# Designing a nanobody against an mRNA interferase

The target is an mRNA interferase from Acidobacteriota, possibly a single domain of it.

Target sequence: MATLVGGPPPPPQPWRGEIWFVPFPSDPPGKFERPVVVISPDTRNQHPRADTVLVVPLSTTVRSSPTHITMKPGETGLDYVCDIQAESITTIRKETLRRPRTATRRLGEAQIREIARCVVKALGFLPDGL

Starting nanobody, numbered sequentially like the target: EVQLVESGGGLVQPGGSLRLSCAASGGTSGNYQMGWFRQAPGKEREFVAAIVWTSGTTAYADSVKGRFTISADNSKNTAYLQMNSLKPEDTAVYYCAKKKGFSPWDWGQGTLVTVSS

Every structure and binding effect described here is predicted by computation, not measured.

## 1. S103->K

What does S103->K, in the nanobody's CDR3, do? The design ranks higher and becomes the incumbent. Both serine and lysine lie against the target's F32. Lysine's longer carbon chain may cover that ring better, though no new contact accounts for the gain.

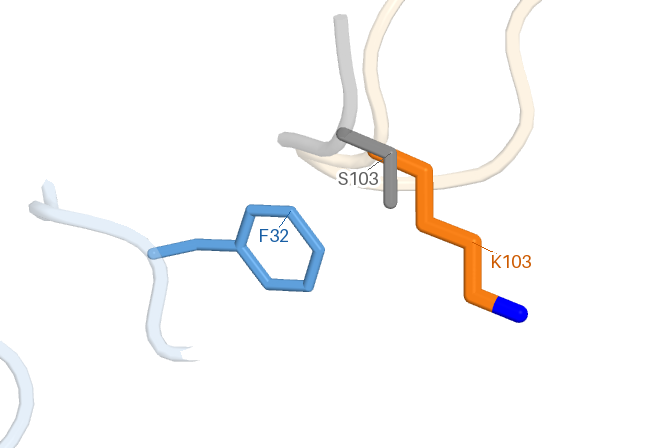
S103->K beside the target's F32, with the old side chain gray, the new one orange and target residues blue. Dashes in these pictures mark polar contacts in a single prediction; the text follows the consensus of the predictions, so the two can differ.

## 2. P104->V

How does the neighboring substitution, P104->V, fare? It ranks far lower. Proline rests against the target's F32, whereas the valine variant cannot be placed reliably on the target. Both residues are nonpolar, so the loop probably depends on proline's rigidity.

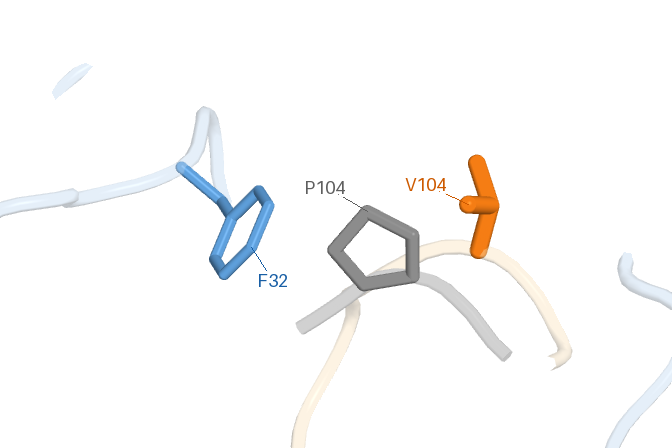
P104->V with the target's F32.

## 3. K99->Q

What happens with K99->Q, earlier in CDR3? The ranking drops. Glutamine keeps lysine's contact with the target's Y80, and new hydrogen bonds reach the target backbone at T61 and V62. However, the binder's A59 leaves the target's K72, and its K103 leaves F32. Extra hydrogen bonds need not mean a better overall fit.

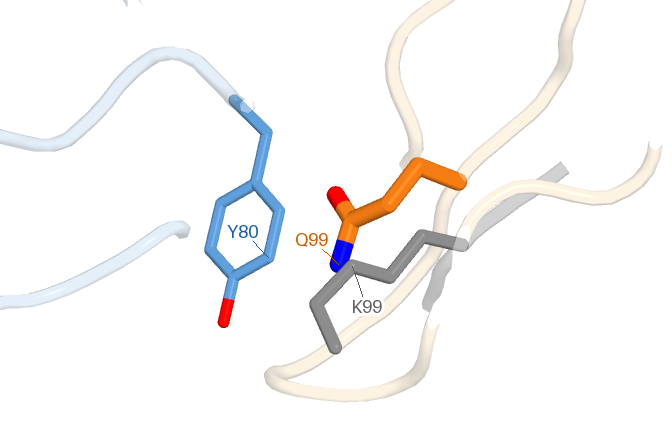
K99->Q with the target's Y80.

## 4. N31->L

Where does N31->L, in CDR1, leave the design? It ranks far below the incumbent. Asparagine hydrogen-bonds to the target's T60 backbone, while leucine, with no polar side-chain group, leans on T61 instead. The binder's Q33 picks up a bond to T60, but a greasy side chain seems ill suited to this polar stretch.

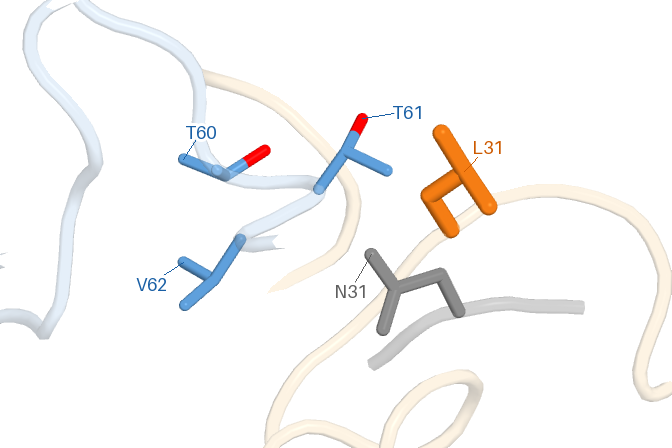
N31->L near the target's T60, T61 and V62.

## 5. S55->Q

Does S55->Q, in CDR2, make a difference? The ranking holds about level, and the incumbent stays. Serine only grazes the target's V62, whereas glutamine hydrogen-bonds to its backbone and touches both V62 and R63. Meanwhile the binder's N31 loses its bond to the target's T60, so gain and loss may cancel.

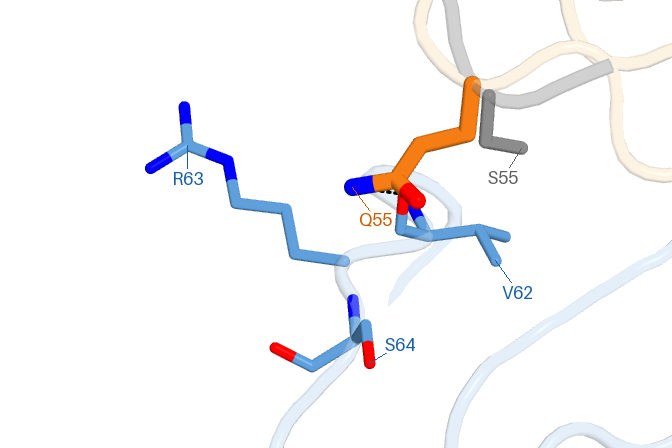
S55->Q alongside the target's V62, R63 and S64.

## 6. F102->I

What follows from F102->I, in CDR3? This variant ranks lower. Phenylalanine spreads across the target's P35, S59, T60 and Y80, while isoleucine gives these up for F32, which the binder's K103 no longer touches. A new salt bridge from the binder's D62 to the target's K72 does not compensate. The site apparently favors a broad ring over a branched chain.

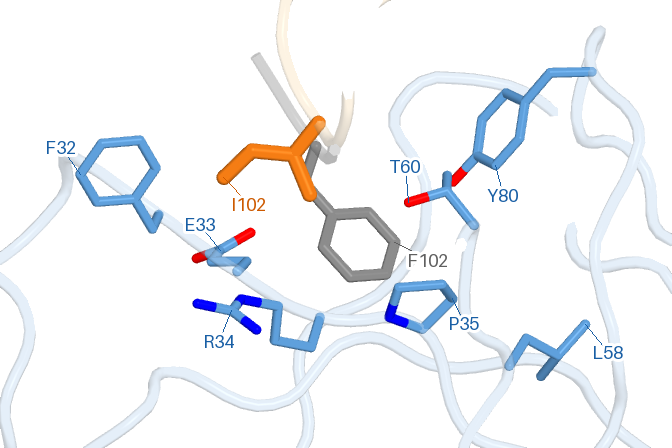
F102->I among target residues including F32, P35, T60 and Y80.

## 7. N31->F

Back in CDR1, how does N31->F do? It ranks much lower. Like leucine, phenylalanine trades the hydrogen bond to the target's T60 for contact with T61. The binder's A59 and W105 also lose touch with the target's K72 and D79, respectively. Since trial 5 loses the same bond without penalty, nonpolar bulk may be the larger problem.

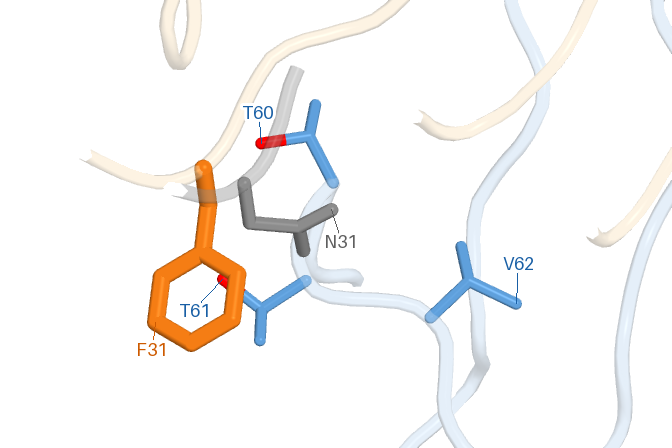
N31->F near the target's T60, T61 and V62.

## 8. Q33->V

What comes of Q33->V, also in CDR1? The ranking falls steeply. Glutamine lies against the target's V81 and hydrogen-bonds to its backbone. Valine is shorter and its side chain cannot form that bond, which may be why no dependable binding arrangement emerges.

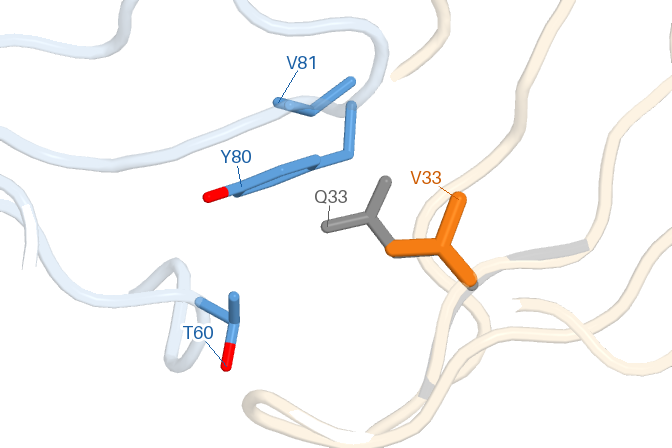
Q33->V laid onto the earlier design's pose, with the target's T60, Y80 and V81.

## 9. Q33->K

And Q33->K at the same position? This too ranks far lower, with the complex left uncertain. Lysine has the length to reach the target's V81, but it is charged and can only donate hydrogen bonds. Glutamine's neutral amide, which both donates and accepts, seems to matter as well as reach.

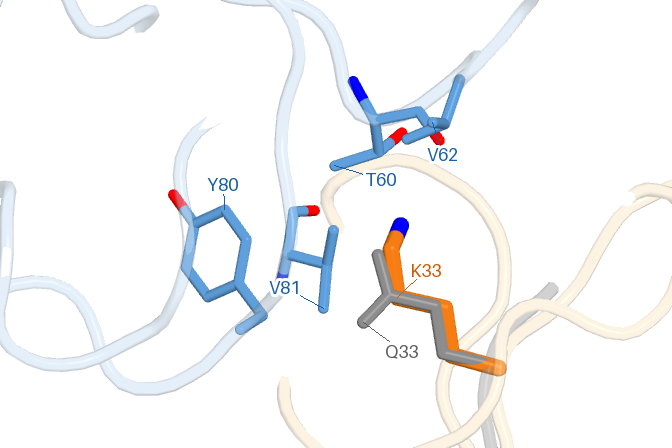
Q33->K laid onto the earlier design's pose, with the target's T60, V62, Y80 and V81.

## 10. K99->M

How does CDR3 respond to K99->M? The design ranks far lower. Methionine resembles lysine in length and might be expected to keep the contact with the target's Y80, yet the variant finds no trustworthy placement. The contacts do not explain why.

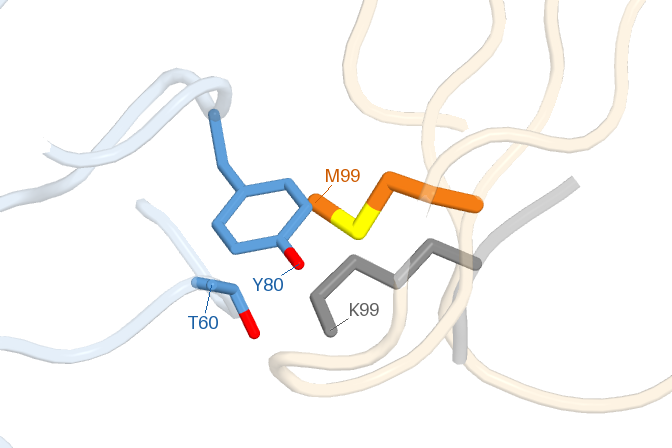
K99->M with the target's T60 and Y80.

## 11. K99->G

What about K99->G, which removes the side chain altogether? It ranks higher and takes over as incumbent, with K103 retained. Glycine scarcely meets the target's Y80, but the binder's Q33 now touches that ring and bonds to the target's T60 backbone, while its T57 meets V62. Hydrogen bonds from the binder's N31 to T60 and W105 to D79 disappear.

Glycine may give Q33 room, or the loop flexibility, that lysine, glutamine and methionine all deny.

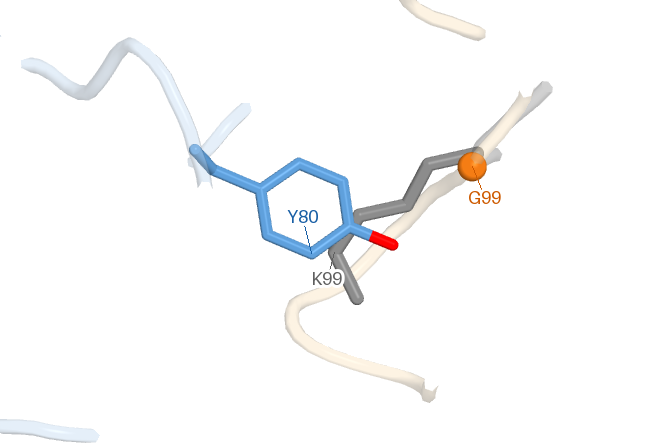
K99->G with the target's Y80.

## 12. S55->Y

What effect does S55->Y have in CDR2? The ranking hardly moves, so serine stays. In the current incumbent it hydrogen-bonds to the target's V62 backbone. Tyrosine instead lies against T61 and R63, while the binder's N31 loses contact with T61. With glutamine also neutral, this position looks tolerant.

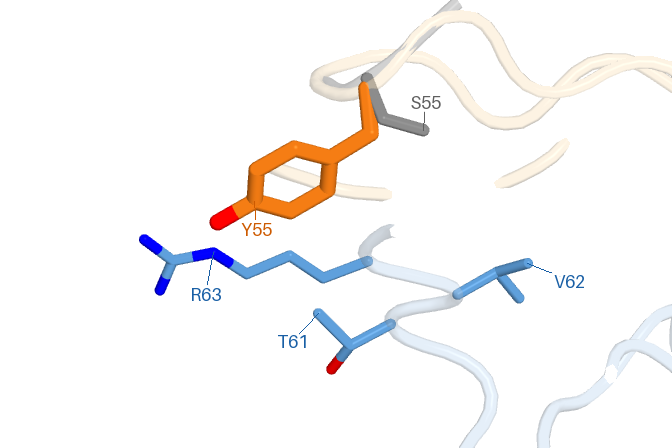
S55->Y beside the target's T61, V62 and R63.

## 13. A59->Y

How does A59->Y, further along CDR2, compare? It ranks lower. Alanine touches the target's V81, and tyrosine adds V62 and T70. But the binder's T57 loses the target's V62 and its N31 loses T61, suggesting that the ring disturbs its neighbors' fit.

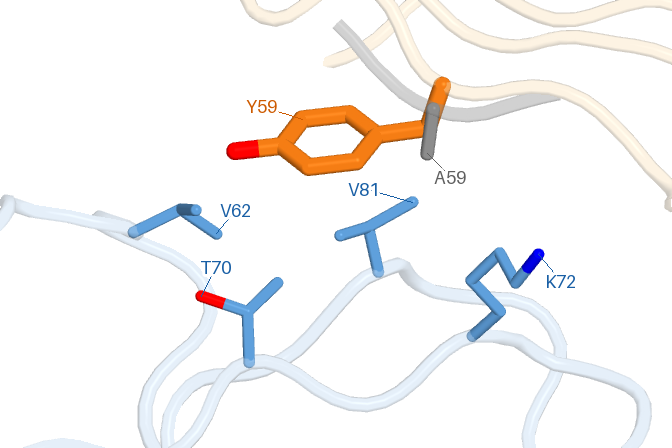
A59->Y among the target's V62, T70, K72 and V81.

## 14. Q33->V

With G99 now in place, what does Q33->V do? Again it ranks far lower, and the binding geometry is unresolved. Glutamine here bonds to the target backbone at T60 and V81 and touches Y80 and V81. Valine cannot supply those bonds, and its poor showing in both backgrounds supports a role for the amide.

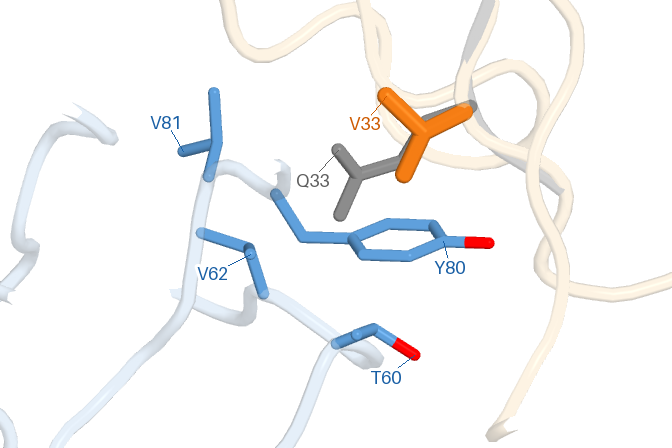
Q33->V laid onto the earlier design's pose, with the target's T60, V62, Y80 and V81.

## 15. W105->V

What results from W105->V, late in CDR3? The design drops far down the ranking. Tryptophan covers the target's D79 and Y80, and with valine no convincing complex is predicted. Its hydrogen bond to D79 is already absent from the incumbent, so the loss probably concerns the large ring's surface.

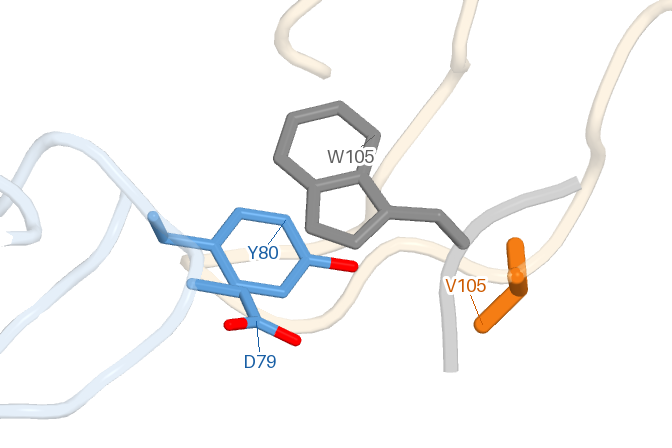
W105->V laid onto the earlier design's pose, with the target's D79 and Y80.

## 16. G101->D

Where does G101->D, in mid-CDR3, land? It ranks higher and becomes the incumbent. Glycine and aspartate both hydrogen-bond to the target's T60 through their own backbone, so the contacts leave the gain unexplained. Aspartate may steady the loop, being less flexible and lying between the binder's positively charged K100 and K103.

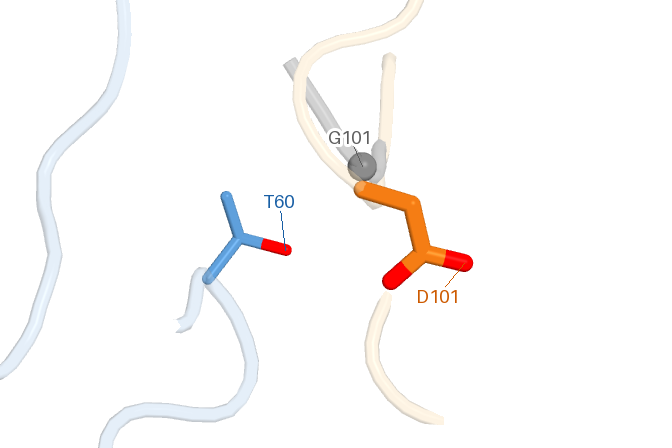
G101->D with the target's T60.

## The best design and what this target wants

The best design carries K99->G + G101->D + S103->K. It ranks far higher than the start, and its interface is predicted with confidence.

Final sequence: EVQLVESGGGLVQPGGSLRLSCAASGGTSGNYQMGWFRQAPGKEREFVAAIVWTSGTTAYADSVKGRFTISADNSKNTAYLQMNSLKPEDTAVYYCAKGKDFKPWDWGQGTLVTVSS

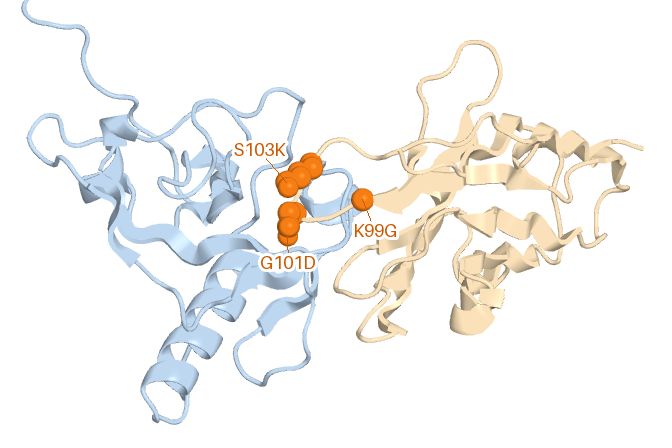
The whole final complex, with the target pale blue, the binder pale orange and side chains that differ from the start as orange spheres.

The predictions favor a binder built around the target's T60 and its D79 to V81 stretch. Binder position 33 wants glutamine, whose amide bonds to the target backbone at T60 and V81. Position 102 wants a broad ring like phenylalanine, which in the final model touches the target's P35, L58, S59, T60, L78, Y80 and C82. Position 105 favors tryptophan over valine for covering D79 and Y80.

Around these, CDR3 does best with glycine at 99, aspartate at 101, lysine at 103 against the target's F32, and proline at 104. The loop's backbone also hydrogen-bonds to the target's T60 and Y80. The binder's V52 and T57 meet the target's V62, and its D62 pairs with K72, though none of these three is varied.

Binder position 55 tolerates larger side chains without benefit. The predictions argue against nonpolar bulk at 31, valine or lysine at 33, a large ring at 59, glutamine or methionine at 99, and branched nonpolar replacements for the rings at 102, 104 and 105.